Scientist: The target is a DUF6916 domain-containing protein from Pseudomonas.

Target sequence: MDSMPSFALLSAAVGQPFHLWLSPEQVLAIELIGVEEGIAMTPRHCCYHAHFALPLPYSLPQEVYRVGRPGEDGWALLLTPGMPTSDGRHVLQAVFHTDRPA

Starting minibinder: SRPLSKAEEKQVKADTKEYAEIVGDFDEIIDKAAAKGTKDAEGALNYFAAAFINFRDGEPDKKISYFKMVMKLLKKLLKEIAANKLLKKYSN

This is the structural model for those sequences.
Amino acid sequence: MDSMPSFALLSAAVGQPFHLWLSPEQVLAIELIGVEEGIAMTPRHCCYHAHFALPLPYSLPQEVYRVGRPGEDGWALLLTPGMPTSDGRHVLQAVFHTDRPA
Amino acid sequence: SRPLSKAEEKQVKADTKEYAEIVGDFDEIIDKAAAKGTKDAEGALNYFAAAFINFRDGEPDKKISYFKMVMKLLKKLLKEIAANKLLKKYSN
């Protein structure tokens, strides 16, 4: 896996399916439902959050998961529980902290 | 989010103090990870940064678990980038 996805890439992919690996052999289809800017730790960096909705009835704990677009190797991301969707889907969020583009 | 016990409040205060120490080393940690430049170092940096930010911004009842992850991922990152002085600093 190369670099983490950019804010632009994720923002353009809102509403699209992603894959979350439950194991090397089991993939769960998840939905990227939102991307938003956060507060970086330094002025040289940017911070953004991606929110993934799990299909019912899935609920997953905080852990490092492999997540990617269908057909891609993806990224190992620390995912943490967030506010569920209005229809009751469990949400996991990823936090990104990358260099500001020049 | 639930109220913290007094023991939990004490632990969060201690974790916040150590978090501030790590903030002071953050630029060096990032620079060493960039100098290493491998896929494993880049991944380790992102995992660490994610846990770091989750502790800062997380709900009070989640902070203890986030800080355990901060320390786990920091040590993994420091080993991956061969930052031995920093690894020694955070091993005790």

Colleague: Every structure and every effect on binding here is predicted by computer rather than measured.

Scientist: What does A50Y do, in the binder's second helix?

Colleague: It is strongly disfavored by the calculation. Ala50 rests against target Val95, and with tyrosine there is no reliable bound arrangement. The ring probably needs more room than this strand surface offers. The starting design remains the parent.

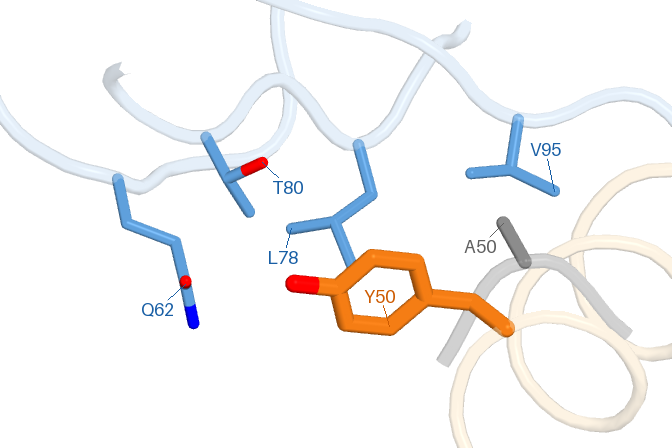
A50Y near target Leu78, Thr80 and Val95, with the old side chain gray, the new one orange and target residues blue. Here and below, any dashes link polar atoms that lie close in one sampled model; a bond that most other predictions lack is treated as absent in the text.

Scientist: And A51L with R56E, on the same helix?

Colleague: That mutant underperforms badly in silico. Ala51 only grazes target Leu78, while Arg56 lies against target Ile39 and hydrogen-bonds to its backbone. Glutamate's side chain cannot donate such a bond, which may be why the docking becomes uncertain, though leucine's bulk could contribute.

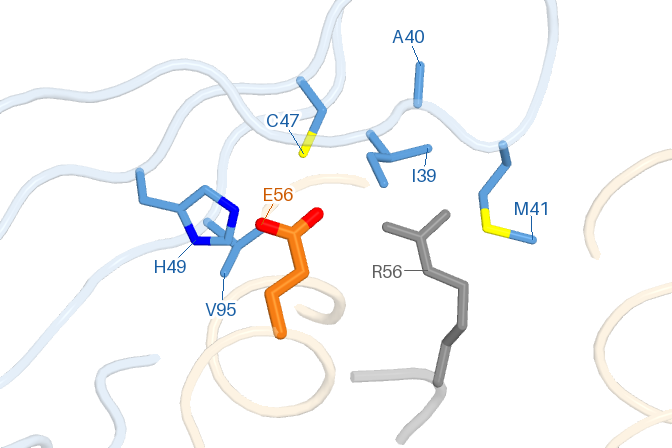
R56E overlaid on the parent's pose, near target Ile39, Ala40 and Met41.

Scientist: How about A50G plus I53T?

Colleague: They are expected to hurt greatly. Ala50 meets target Val95, and Ile53 covers target Met41, Cys47, Val95 and His97. Both substitutions remove nonpolar surface, and glycine can loosen a helix, so either could explain why the model cannot settle on a complex.

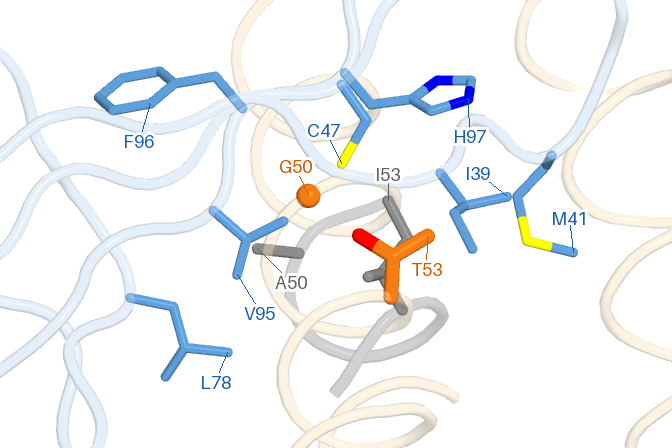
I53T and A50G on the parent's pose, with target Met41, Cys47, Val95 and His97.

Scientist: What about D31N in helix 1 with Y47F in helix 2?

Colleague: The calculation heavily disfavors them. Asp31 has no stable partner, whereas Tyr47 leans on target Met4 and Ala76. The mutant has no dependable placement. Losing the hydroxyl or the negative charge might matter, but these contacts don't show how.

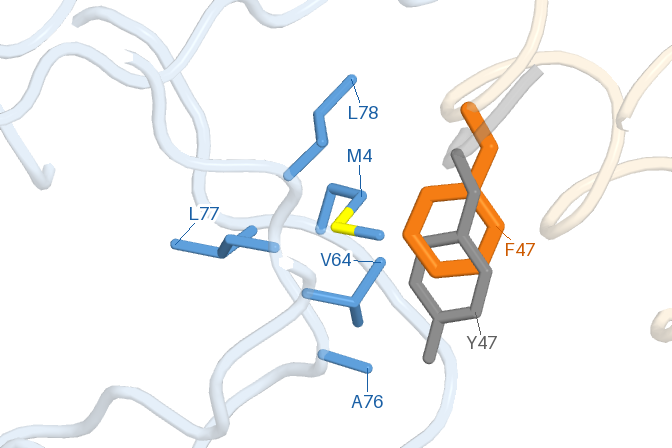
Y47F beside target Met4, Val64 and Ala76.

Scientist: And D27E with G43T, in those same helices?

Colleague: This mutant outperforms the parent in silico, and both substitutions carry forward. Neither original residue holds a lasting contact. The longer Glu27 reaches target Arg44 for a salt bridge, and Thr43 brushes target Met1. Elsewhere, binder Asn54 gains a hydrogen bond to target Thr80, and binder Met69 meets target Gln62. The credit cannot be divided between the substitutions.

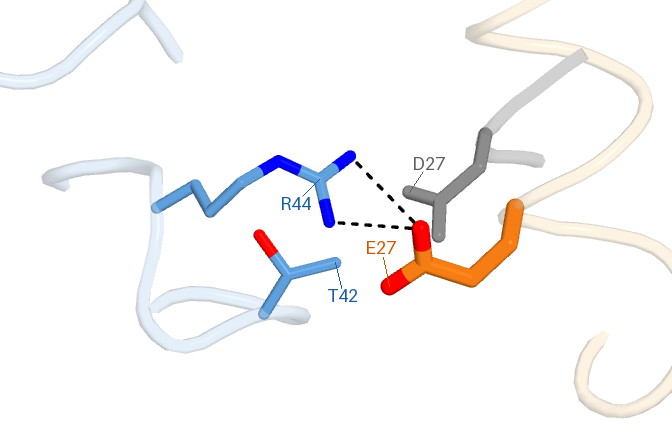
D27E with target Thr42 and Arg44.

Scientist: From that parent, what do E27K and D31F do?

Colleague: They underperform by a wide margin in silico, leaving no convincing complex. Glu27 pairs with target Arg44, and Asp31 just reaches it. Exchanging those acids for a positive charge and an aromatic ring plausibly turns attraction to the arginine into repulsion.

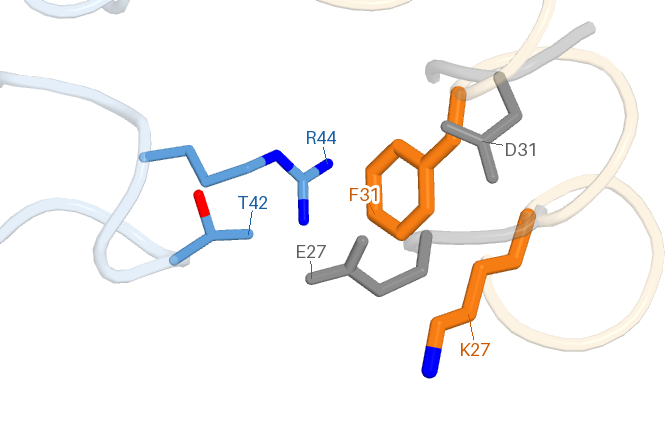
E27K and D31F superimposed on the parent's pose, near target Thr42 and Arg44.

Scientist: What about K39M alone, in helix 2?

Colleague: It is expected to hurt severely. Lys39 lies against target Met1, and with methionine the binder's position becomes uncertain. The substitution keeps a long chain while removing the charge, so that packing contact doesn't explain the result.

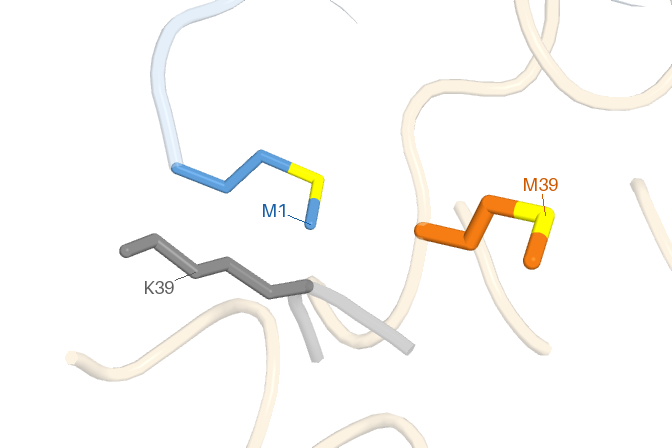
K39M placed on the parent's pose beside target Met1.

Scientist: How does F26S in helix 1 fare with M69T in helix 3?

Colleague: The pair is strongly disfavored by the calculation. Phe26 spreads over target Met41, Thr42 and His97, and serine keeps none of that. Met69 touches target Gln62 and Leu78, while threonine offers only a hydrogen bond to Gln62. Binder Asn46 and Asn54 also gain hydrogen bonds, but these apparently cannot repay the lost packing.

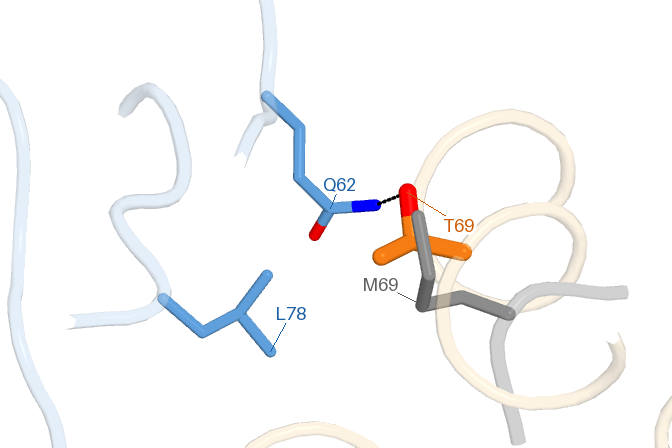
M69T with target Gln62 and Leu78.

Scientist: And Y66A with M71K, both in helix 3?

Colleague: That mutant underperforms in silico, though less drastically. Tyr66 sits on target Thr80, which alanine no longer reaches, and binder Phe26 slips off target Thr42 and His97. Position 71 has no persistent contact either way. The missing ring is a likely cause, but lysine could also disturb the binder's fold.

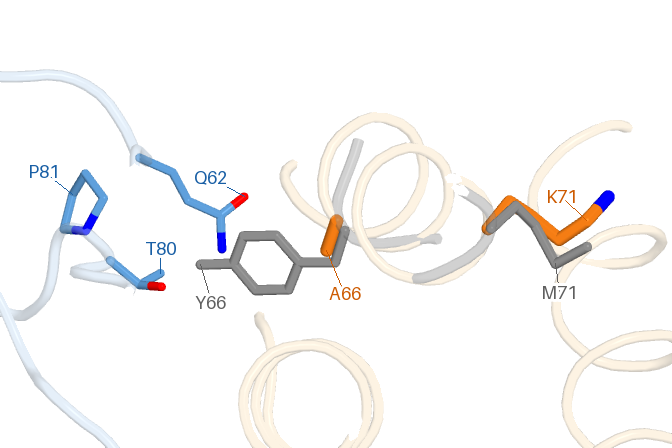
Y66A and M71K, shown with target Gln62, Thr80 and Pro81.

Scientist: What happens with D57S in helix 2 and L73I in helix 3?

Colleague: They are expected to hurt a great deal. Asp57 skims target His49 and Leu73 skims target Leu78, yet the mutant has no trustworthy docking. Such light contacts leave the size of the effect unexplained.

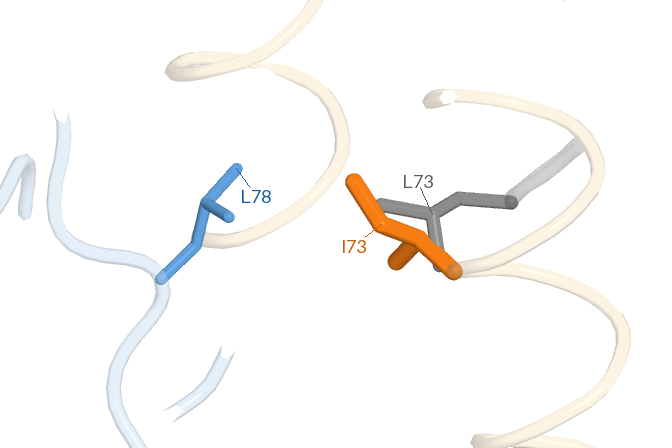
L73I next to target Leu78.

Scientist: How about A50K with M69Q?

Colleague: The calculation disfavors them sharply, and no clear binding mode emerges. Ala50 nestles against target Leu78 and Val95, where a long, charged lysine probably fits poorly. Glutamine also adds polarity where Met69 meets target Gln62 and Leu78, so both may be mismatched to this largely nonpolar patch.

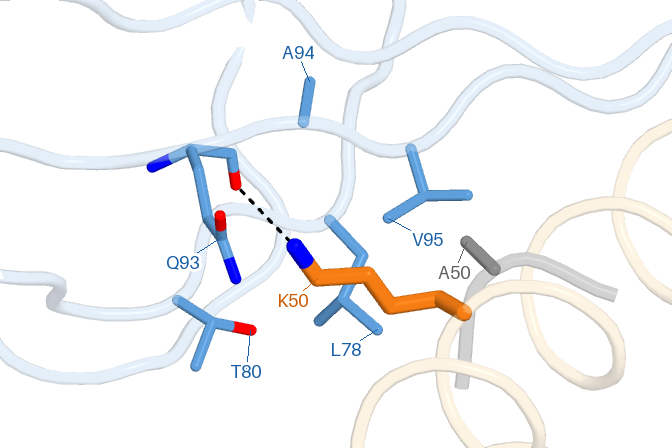
A50K among target Leu78, Thr80, Gln93 and Val95.

Scientist: And K39I together with Y66N?

Colleague: In silico, this mutant greatly underperforms. The parent sets Lys39 against target Met1 and Tyr66 against target Thr80, whereas the mutant cannot be placed reliably. Losing the charge or the ring would each fit the earlier results at these positions.

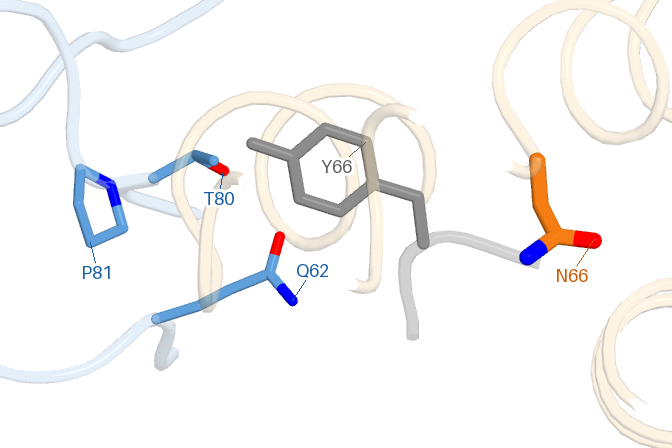
Y66N overlaid on the parent's pose, near target Gln62, Thr80 and Pro81.

Scientist: What about A49Y in helix 2 with Y66L?

Colleague: Together they are expected to hurt badly, and the predicted complex is doubtful. Ala49 sits against target His97, where tyrosine may be too large. Leucine keeps binder position 66 hydrophobic but lacks the flat ring that covers target Thr80.

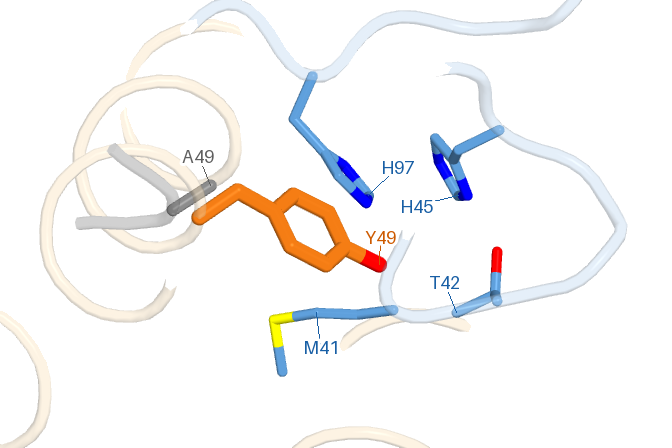
A49Y with target Met41, His45 and His97.

Scientist: How do I30T in helix 1 and M69H fare?

Colleague: They are heavily disfavored by the calculation. Ile30 presses on target His45, whereas threonine only brushes it and neighboring Arg44. His69 gives up methionine's contacts with target Gln62 and Leu78, and binder Tyr66 leaves target Thr80. The more polar side chains seem to loosen packing along both helices.

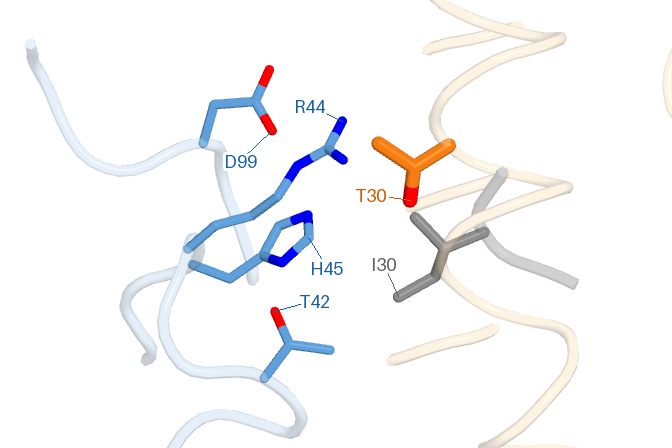
I30T near target Arg44 and His45.

Scientist: And A34E, further along helix 1?

Colleague: It is favored by the calculation and joins the parent. Ala34 has no regular partner, but glutamate forms a salt bridge with target Arg44, while binder Glu27 loses its own. The new pairing apparently outweighs both that loss and the nearby negative charge of target Asp99.

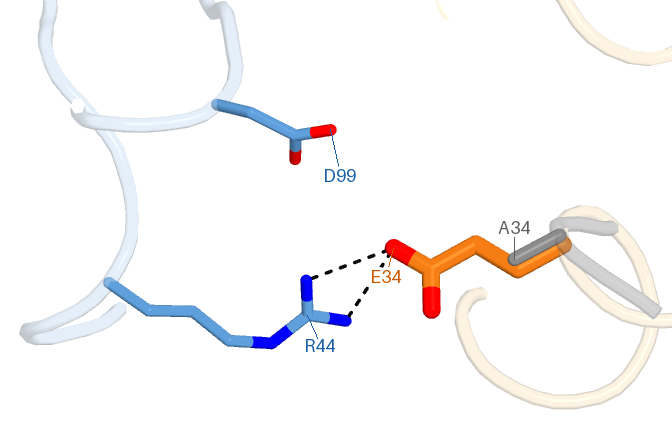
A34E with target Arg44 and Asp99.

Scientist: What do D31Y and I53F do?

Colleague: They underperform severely in silico, with no credible bound structure. Ile53 fits against target Met41, Cys47, Val95 and His97, and phenylalanine may be the wrong shape despite being hydrophobic. Replacing Asp31 also removes an acid at the edge of target Arg44, so the blame could be shared.

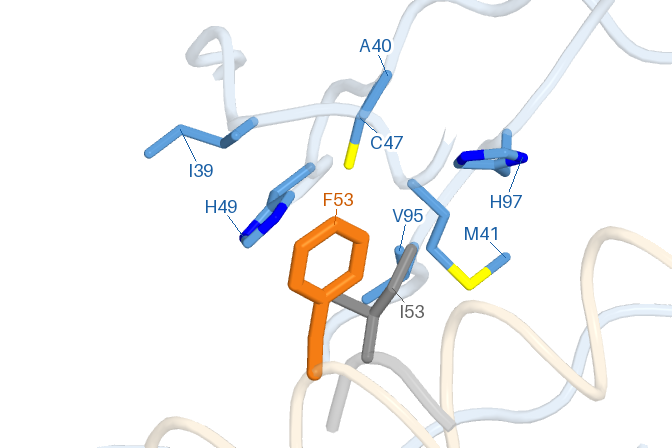
I53F among target Met41, Cys47, Val95 and His97.

Scientist: How about Y19F in helix 1 with N54Q in helix 2?

Colleague: This combination is expected to hurt considerably. Asn54 hydrogen-bonds to target Thr80 and Gln93. Glutamine touches target Thr80 and Val95 but makes neither bond, suggesting that its extra length misplaces the amide. Binder position 19 also loses a faint contact with target Met41.

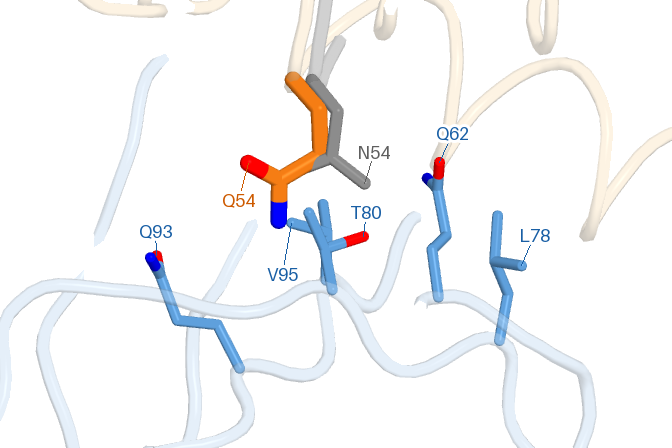
N54Q near target Thr80, Gln93 and Val95.

Scientist: And Y47N with F52L, both in helix 2?

Colleague: This mutant far outperforms the parent in silico and replaces it. In the outgoing parent, Tyr47 lies on target Val64 and Ala76 and hydrogen-bonds to the Ala76 backbone. Asn47 bonds to the backbone of both Ala76 and Leu78, and packs against target Leu77 and Leu78. Leu52 keeps phenylalanine's contact with target Met41.

Scientist: How does that square with Y47F?

Colleague: Position 47 may need a polar group for that strand's backbone, which phenylalanine lacks and asparagine presents on a shorter stalk. The wider interface shifts too: binder Asn46 bonds to the backbone of target Val95, and binder Val23 and Thr43 meet target Met41 and Met4, respectively, though some other packing is lost. F52L could be contributing as well.

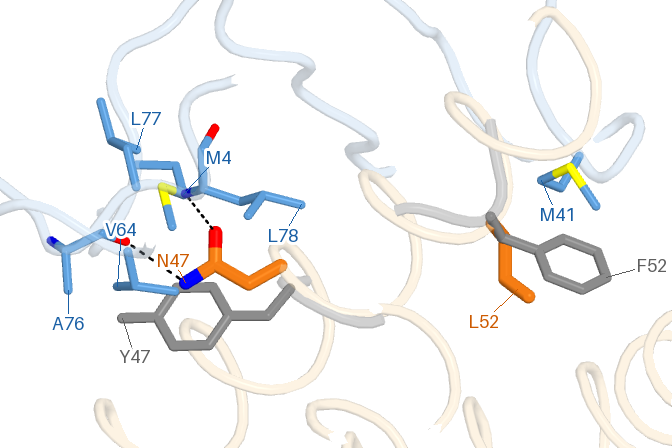
Y47N and F52L with target Met41, Ala76, Leu77 and Leu78.

Scientist: What about I30V with A51G?

Colleague: The calculation finds them about neutral, so the parent stays. Valine preserves isoleucine's packing on target His45, and glycine, like alanine, only grazes target Leu78. Binder Glu27 picks up target Thr42 while binder Arg56 lets go of target Met41. This modest trimming seems tolerable because the local contacts survive.

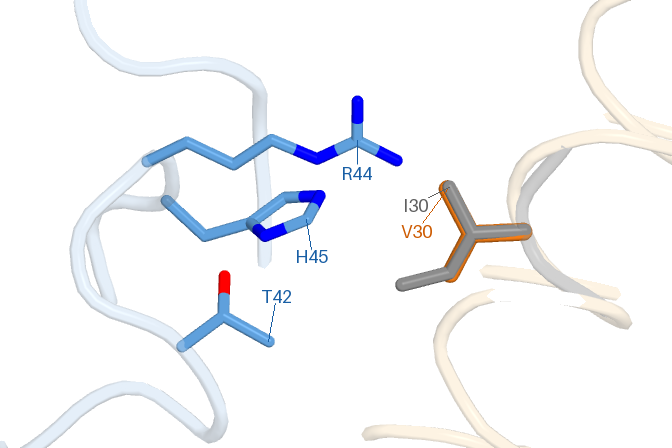
I30V beside target Thr42, Arg44 and His45.

Scientist: Which design comes out best overall?

Colleague: The one carrying D27E, A34E, G43T, Y47N and F52L, which the calculation strongly favors over the start, with a confidently predicted interface.

Its sequence: SRPLSKAEEKQVKADTKEYAEIVGDFEEIIDKAEAKGTKDAETALNNFAAALINFRDGEPDKKISYFKMVMKLLKKLLKEIAANKLLKKYSN

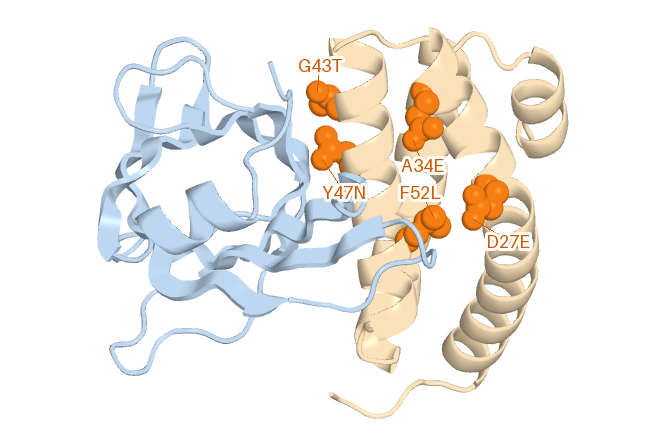
The whole final complex, with the target pale blue, the binder pale orange and side chains that differ from the start as orange spheres.

Scientist: So what does this target want from a binder?

Colleague: The predictions favor a close-fitting second helix against the target's strands. That means small alanines at binder positions 49 and 50, facing target His97 and Val95, with Ile53 spanning those residues and target Met41. Binder Val23, Phe26 and Leu52 add hydrophobic cover for Met41, and isoleucine or valine at 30 suits target His45. From helix 3, aromatic Tyr66 and nonpolar Met69 and Leu73 cover target Gln62, Leu78 and Thr80.

Around that packing, the predictions favor well-placed polar groups: binder Asn46 and Asn47 bonding to strand backbone, Asn54 to target Thr80, and Arg56 to the backbone of target Ile39 and Ala40. Acids suit target Arg44, which pairs with binder Glu27, Asp31 and Glu34 in the final model, while binder Lys72 pairs with target Glu63.

They argue against bulk at binder positions 49 and 50, reshaping Ile53, small or polar replacements for Phe26, Tyr66 and Met69, reversing the charge at 27 or 56, and replacing Lys39 with a nonpolar residue. Most of those warnings come from paired substitutions, so they are less certain for any single position.